The target is an RRM domain-containing protein from Laurasiatheria, possibly just one domain of it: RPPDLPLEKPVPDYLPNYILFLNNLPEETNKMMLSMLFNQFPGFKEVHLVPGRHDIAFVEFENDGQARAARDALQGFKITPSHAMKITYAKK

The starting binder is a nanobody, numbered sequentially along its chain: QVQLQESGGGLVQAGGSLRLSCAVSGSVFRILRRDWYRQAPGKQRELVASLNMLGFTNYADSVKGRFTITRDNAKNTVYLQMNSLKPEDTAVYYCHAEILRSAGSAGPYDYWGQGTQVTVSS

Computed backbone of the complex, before any changes:
């Protein structure tokens, strides 16, 4: 049962567990703000904004346990008083 | 383990100023948000000012332009500068913070100070 695998980086088959989906983001939100929030957590890799959608973003971690810790810690964080950030796992 | 201690309350004449301080001590990994609340006799506790870790502030309409929340991260201290005080500002003022005690915790915990009395006489 031998795939001939290149051994550098795994090809991801399962995206949703280590990528967070952020929702309900205010218009003021930018990549630097989200990076400041999430880079304080172990395993933070990168923020991905969605062109044309200010209200959502994705945040990538090294693994799902690190993503879970950040999700739990920042759930409902209010970037502005009118918007509590909603965080779920990204789908595959 | 984590403790919040207010200071700077007291009696002041209308039109005067006070600065409240809240020192956070104990095992703190990150402070996500720092707030001042107040509760006057017969009223619900209300948010007065809030400062999150990104530096965004929020103020109750009744205090905008008169009160300013600031922080000193080196001292883990938050301040409330209260200017142009009015008798209706009379209340017990409470420090509140959302704090992560360690990396990887299940979520932040809320901590409250004991309160400090501010009395504004006419």
């Amino acid at each position: 049962r031998p795939p001939d695998l290149p051994l550098e980086k795994p090809v991801p088959d399962y995206l949703p567990n280590y990528i967070l989906f952020l929702n309900n983001l205010p218009e003021e939100t930018n990549k630097m703000m989200l990076s400041m929030l999430f880079n304080q957590f172990p395993g933070f890799k990168e923020v991905h904004l969605v062109p044309g959608r200010h209200d959502i973003a994705f945040v990538e971690f090294e693994n799902d346990g690190q993503a879970r810790a950040a999700r739990d810690a920042l759930q409902g964080f209010k970037i502005t008083p009118s918007h509590a950030m909603k965080i779920t796992y990204a789908k595959k | 383990q984590v403790q919040l201690q207010e200071s700077g309350g007291g009696l002041v004449q209308a039109g005067g100023s006070l600065r409240l301080s809240c020192a956070v001590s104990g095992s703190v990994f990150r402070i996500l948000r720092r707030d001042w609340y107040r509760q006057a006799p017969g009223k619900q506790r209300e948010l007065v000012a809030s400062l999150n870790m990104l530096g965004f502030t929020n103020y109750a309409d009744s205090v905008k332009g008169r009160f300013t929340i600031t922080r000193d991260n080196a001292k883990n201290t938050v301040y409330l500068q209260m200017n142009s005080l009015k008798p209706e500002d009379t209340a017990v003022y409470y420090c509140h913070a959302e704090i992560l005690r360690s990396a990887g915790s299940a979520g932040p915990y809320d901590y409250w100070g004991q309160g400090t009395q501010v009395t504004v006489s006419s």

None of these binders has been made or tested, so every structure and outcome is a prediction.

Does L54I/L100G make the starting design, the first incumbent, a weaker binder? Yes, it is predicted to be weaker. The binder's L54 in CDR2 lies against the target's hydrophobic M33, M36, L37, F77 and I79, while L100 in CDR3 meets target F41 and A73. The variant has no reliable modelled position on the target. Isoleucine branches closer to the backbone and glycine removes a side chain, so either change could spoil the fit.

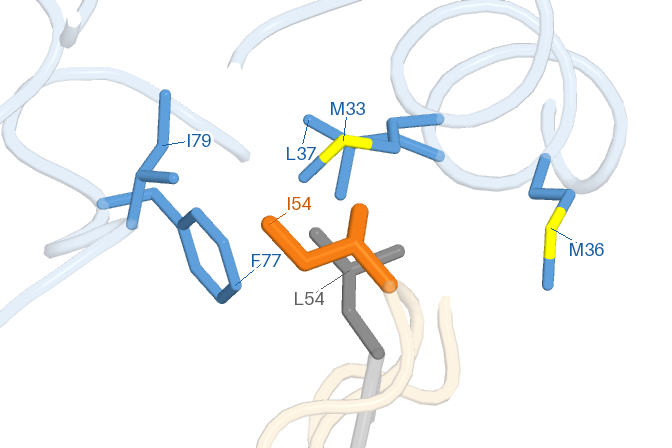
L54I beside target M33, M36, L37, F77 and I79, with the old side chain gray, the new one orange and target residues blue. Throughout, dashed lines are the polar contacts of just the one model drawn; the description keeps to bonds found in a majority of the models.

A106K/P108G: keep or toss, binding-wise? Either, since predicted binding is about the same, and the incumbent stays. In CDR3, A106 has no lasting contact, whereas K106 rests against the target's acidic D72, and the binder's G107 gains a backbone hydrogen bond to that residue. However, P108's contact with target A73 disappears, as does the binder's R30 packing against target Q40. The gains and losses may cancel.

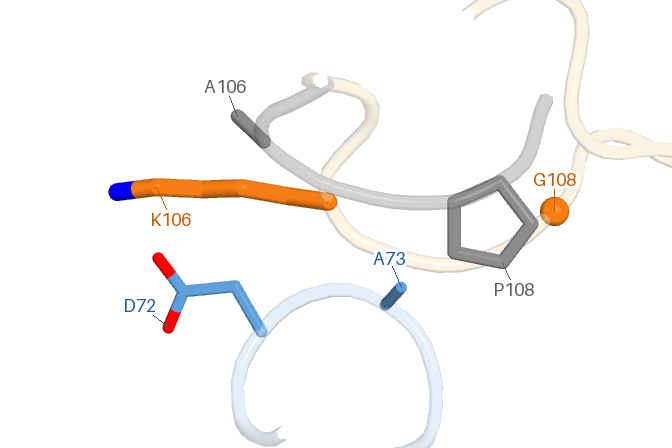
A106K/P108G with target D72 and A73.

Is G107I an upgrade over the incumbent? No, it is a predicted downgrade. G107 in CDR3 only grazes target D72 and A73, and with isoleucine there the complex cannot be modelled with confidence. The loop may need glycine's small size or backbone freedom to sit beside this target helix.

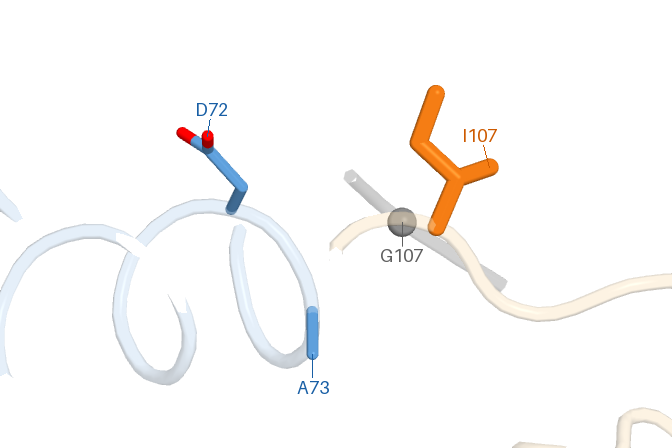
G107I with target D72 and A73.

Would L32Y likely compromise the binder's hold on the target? Yes, the computed hold weakens. L32 in CDR1 lightly touches target Q40, A73, L74 and F77, while the tyrosine variant finds no dependable placement. Light contact need not mean spare room, and a rigid ring with a polar tip may fit this mostly nonpolar spot poorly.

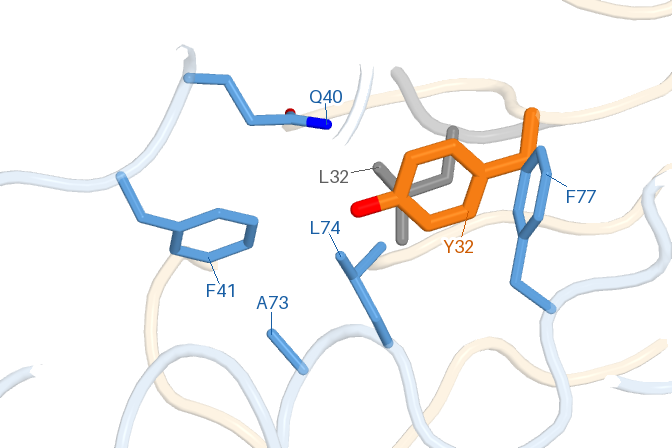
L32Y with target Q40, F41, A73, L74 and F77.

How should the L100D/A103F variant rank against the incumbent? Below it in predicted binding. In CDR3, L100 sits against target F41 and A73, and A103 against target P42; after the changes, the binding arrangement is uncertain. Aspartate brings charge to a nonpolar contact and phenylalanine adds considerable bulk, so either could be responsible.

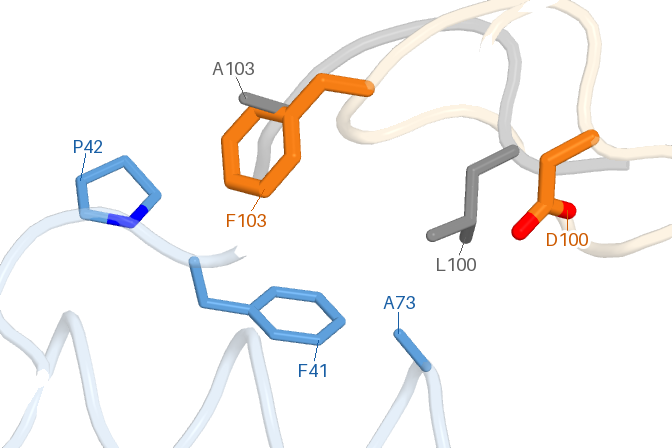
L100D/A103F with target F41, P42 and A73.

Does L32V/F56W make the nanobody a weaker binder? Yes, the prediction is weaker binding. Valine shortens the CDR1 side chain near target L74 and F77, while tryptophan enlarges the CDR2 ring that lies on target M33 and T80. No trustworthy complex emerges, and this pair alone cannot separate lost reach from possible crowding.

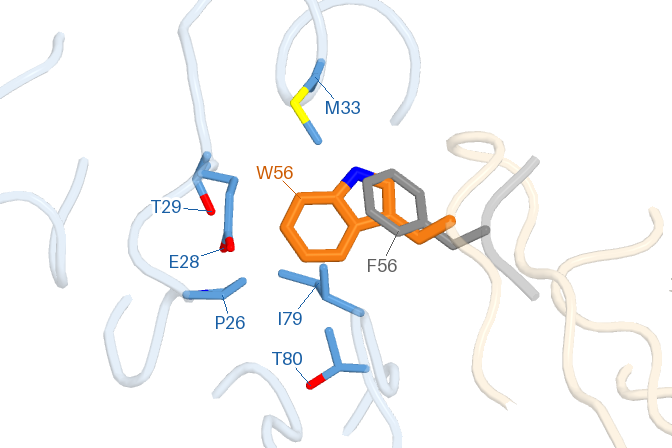
F56W with target P26, E28, T29, M33, I79 and T80.

R30I/A103P: keep or toss? Keep, because predicted binding improves, and this variant becomes the incumbent. R30 in CDR1 packs against target Q40 and hydrogen-bonds to it; I30 gives up the bond but touches both Q40 and the aromatic F41. In CDR3, P103 retains alanine's contact with target P42. Extra nonpolar contact, a stiffer loop or both may account for the gain.

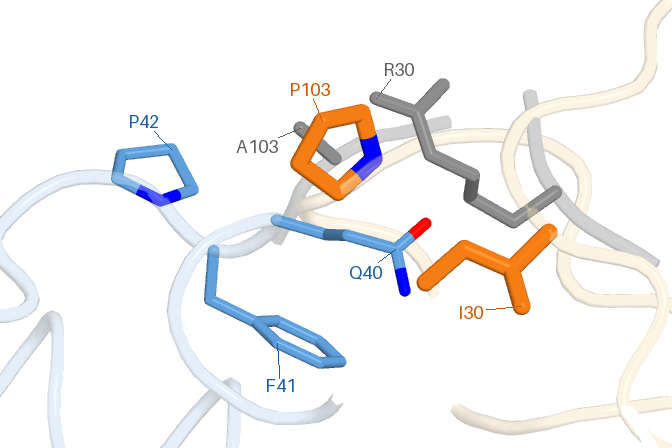
R30I/A103P with target Q40, F41 and P42.

Is L32V on its own an upgrade over the new incumbent? No, it is a large predicted downgrade. The binder's L32 now packs against target F77, and the valine variant cannot be placed reliably. Valine is also hydrophobic, which suggests that leucine's length and shape matter here as well as its chemistry.

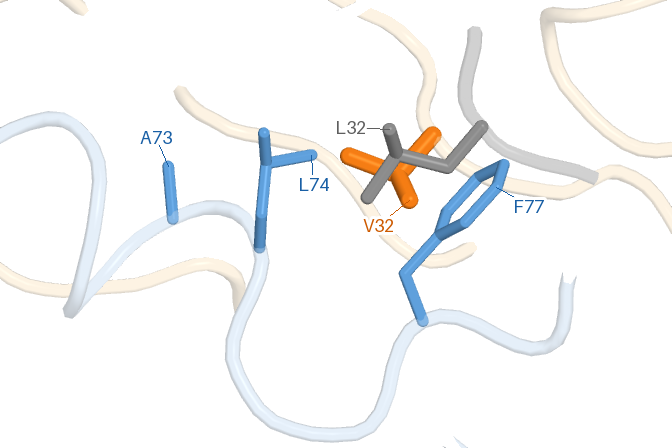
L32V with target A73, L74 and F77.

Would A106K alone likely compromise the hold on the target? Unlikely; the modelled hold tightens greatly, and the change carries forward. Where A106 in CDR3 makes no consistent contact, K106 brushes target D72, while the binder's M53 loses its contact with target F77. These contacts do not explain so large a gain, though attraction between opposite charges may contribute. The earlier, neutral variant with K106 also had P108G and lacked R30I/A103P, so context may matter.

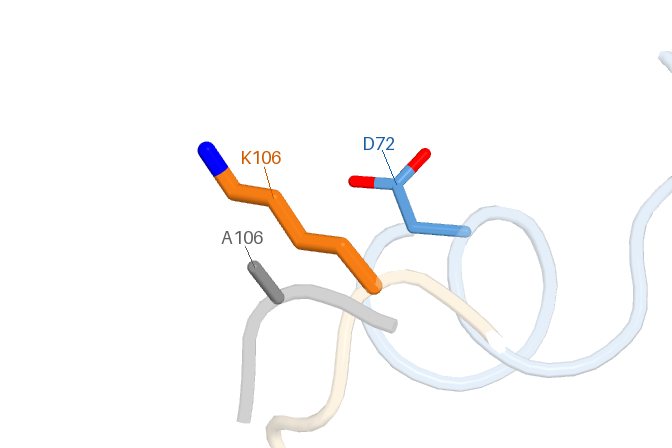
A106K with target D72.

How should the G104Y variant rank against the incumbent? Above it in predicted binding, so it takes over. G104 in CDR3 has no stable contact, but Y104 lies against A69 on a target helix, and the neighbouring binder residue P103 now reaches target F41. The ring plausibly covers nonpolar surface that glycine leaves unused.

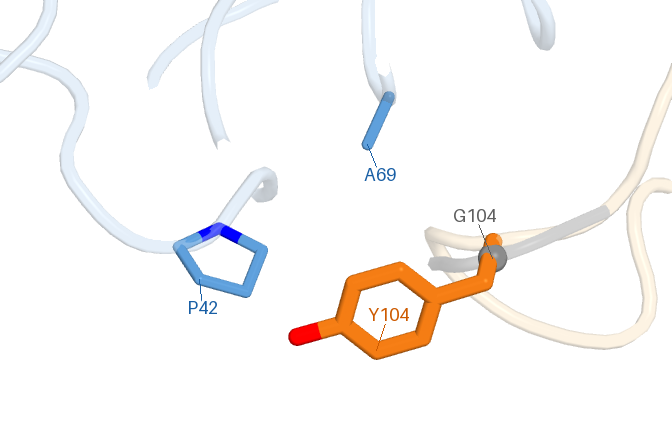
G104Y with target P42 and A69.

Does N52L make the nanobody a weaker binder? Yes, far weaker by prediction. N52 in CDR2 packs against target F77 and hydrogen-bonds to the backbone of target K78 and I79. L52 touches target T80 and P81 instead, and the binder's F56 loses contact with target P26. Leucine is similar in size but has no amide, so the lost hydrogen bonds are a likely cause.

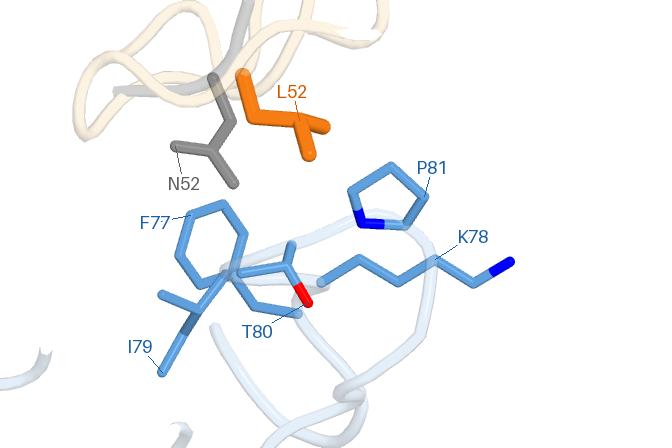
N52L with target F77, K78, I79, T80 and P81.

I30M/F56L: keep or toss? Keep, as computed binding improves and both changes enter the incumbent. M30 in CDR1 preserves isoleucine's contacts with target Q40 and F41 and extends to L37. In CDR2, F56 spans target P26, E28, M33, I79 and T80, whereas L56 keeps only I79. Meanwhile, the binder's M53 regains target F77 and its L54 picks up target M36. Methionine's flexible reach may help, or the smaller leucine may let CDR2 settle; the credit cannot be divided.

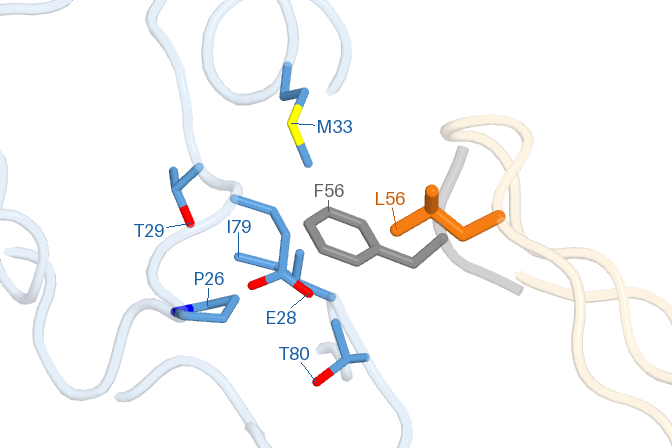
F56L with target P26, E28, T29, M33, I79 and T80.

Is N52G an upgrade over the incumbent? No, it is a steep predicted downgrade. The binder's G52 merely skims target I79, giving up asparagine's contact with target F77 and its hydrogen bonds to the K78 and I79 backbone. Binder R33 now bonds to the target K78 backbone and touches T80 and P81, but binder M53 and L54 both lose target F77, and L54 also loses M36. Together with N52L, this suggests that the amide anchors CDR2 to the target loop.

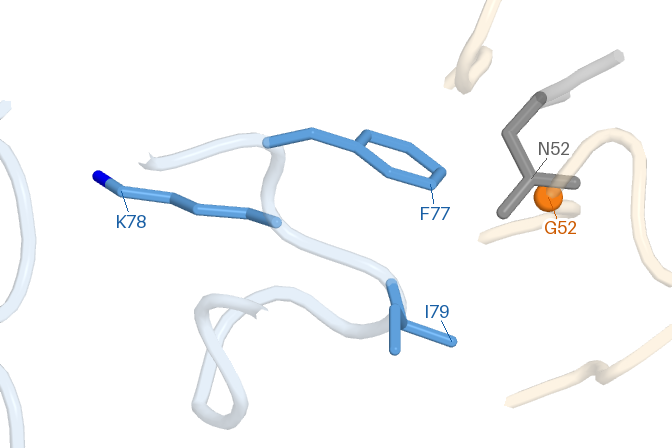
N52G with target F77, K78 and I79.

Would L32K/L56G likely compromise the hold on the target? Yes, severely, according to the prediction. L32 in CDR1 rests on target L74 and F77, and L56 in CDR2 on target I79; the variant has no convincing bound arrangement. Placing a charge against hydrophobic residues and removing a packing side chain could each contribute.

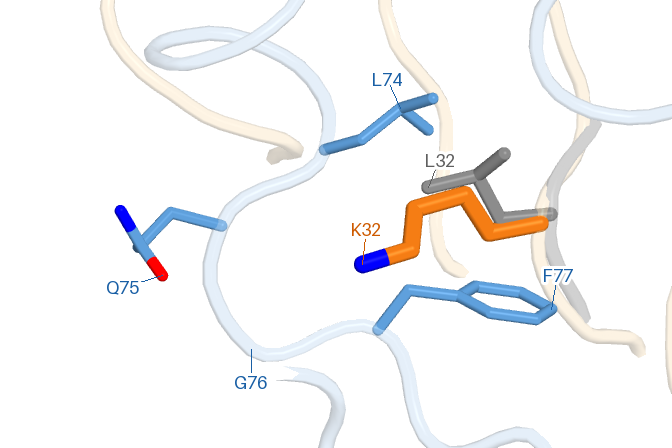
L32K with target L74, Q75, G76 and F77, the variant laid onto the earlier design's pose.

How should the L32E/G107P variant rank against the incumbent? Far below it in predicted binding. In CDR1, E32 keeps leucine's contact with target F77 but loses L74. In CDR3, G107 makes a backbone-to-backbone hydrogen bond with target D72, which P107 only grazes. Proline restricts the backbone and lacks an amide hydrogen, while glutamate suits a nonpolar patch poorly, so both changes are suspect.

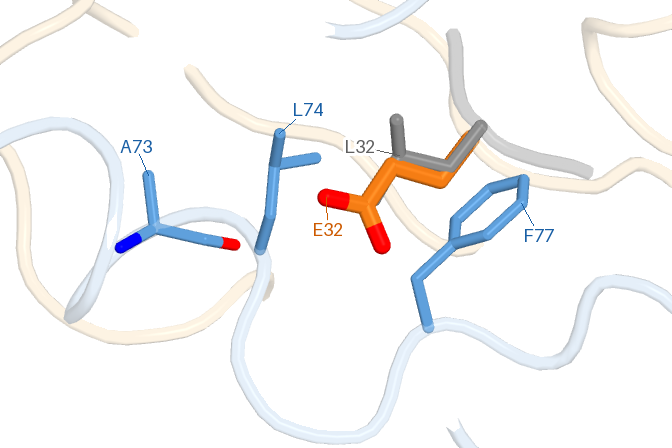
L32E with target A73, L74 and F77.

Does L100I make the nanobody a weaker binder? Yes, modelled binding weakens. Both side chains touch target A73, but other CDR3 contacts vanish: binder P103 leaves target F41, Y104 leaves target A69, and G107 loses its hydrogen bond to target D72. Leucine's shape seems to help position the whole loop, a role that even its isomer fills less well.

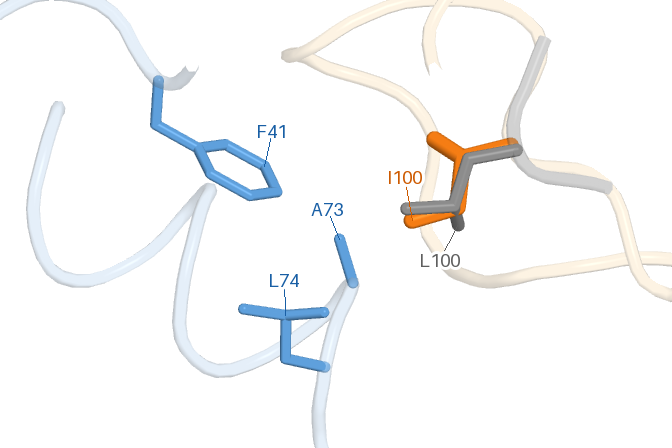
L100I with target F41, A73 and L74.

M30N/S105Y: keep or toss? Toss, since predicted binding falls sharply. N30 in CDR1 trades methionine's packing on target L37, Q40 and F41 for a hydrogen bond to Q40. In CDR3, S105 skims target A69, D72 and A73, while Y105 holds no regular contact. Binder F29 and P103 lose target F41, and Y104 shifts from target A69 to P42. New contacts from binder M53 to target Q40 and binder L100 to target F41 apparently fail to compensate, though neither change can be blamed alone.

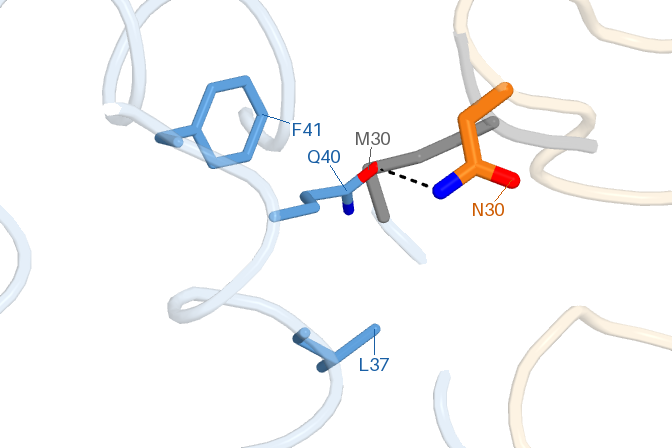
M30N with target L37, Q40 and F41.

The best design carries R30M/F56L/A103P/G104Y/A106K, has a confidently modelled interface and is predicted to bind far better than the start: QVQLQESGGGLVQAGGSLRLSCAVSGSVFMILRRDWYRQAPGKQRELVASLNMLGLTNYADSVKGRFTITRDNAKNTVYLQMNSLKPEDTAVYYCHAEILRSPYSKGPYDYWGQGTQVTVSS

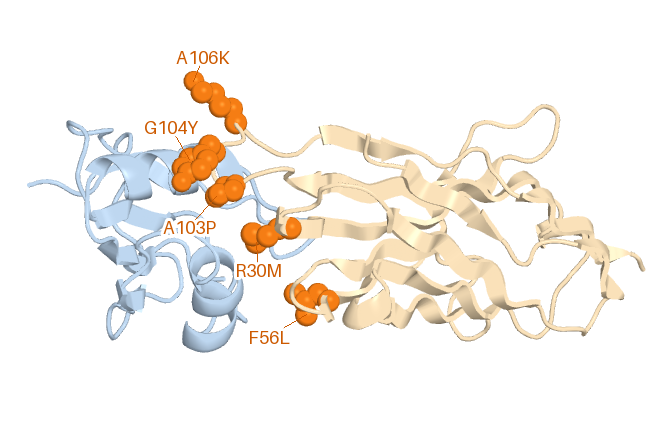
The whole final complex, with the target pale blue, the binder pale orange and side chains that differ from the start as orange spheres.

The predictions favor a binder that covers this target's hydrophobic surface with well-fitted nonpolar side chains. In CDR1, F29 and a hydrophobic residue such as methionine at 30 cover target Q40 and F41, while leucine at 32 fits against target L74 and F77. In CDR2, M53, L54 and L56 cover the patch formed by target M33, M36, L37, F77 and I79, and N58 rests on target P81. Position 52 is best left as asparagine, whose amide bonds to the target's K78 and I79 backbone.

In CDR3, the predictions favor leucine at 100 against target A73, tyrosine at 104 against target A69, lysine at 106 near target D72, and glycine at 107 for the backbone hydrogen bond to D72. Proline at 103 fits against target F41 and P42, although its benefit is never isolated. They argue against removing the amide at 52, enlarging 107, or swapping the leucines at 32 and 100, even for close relatives. Variants that put charge at 32 or 100, or asparagine at 30, also fare poorly, though each carries another change.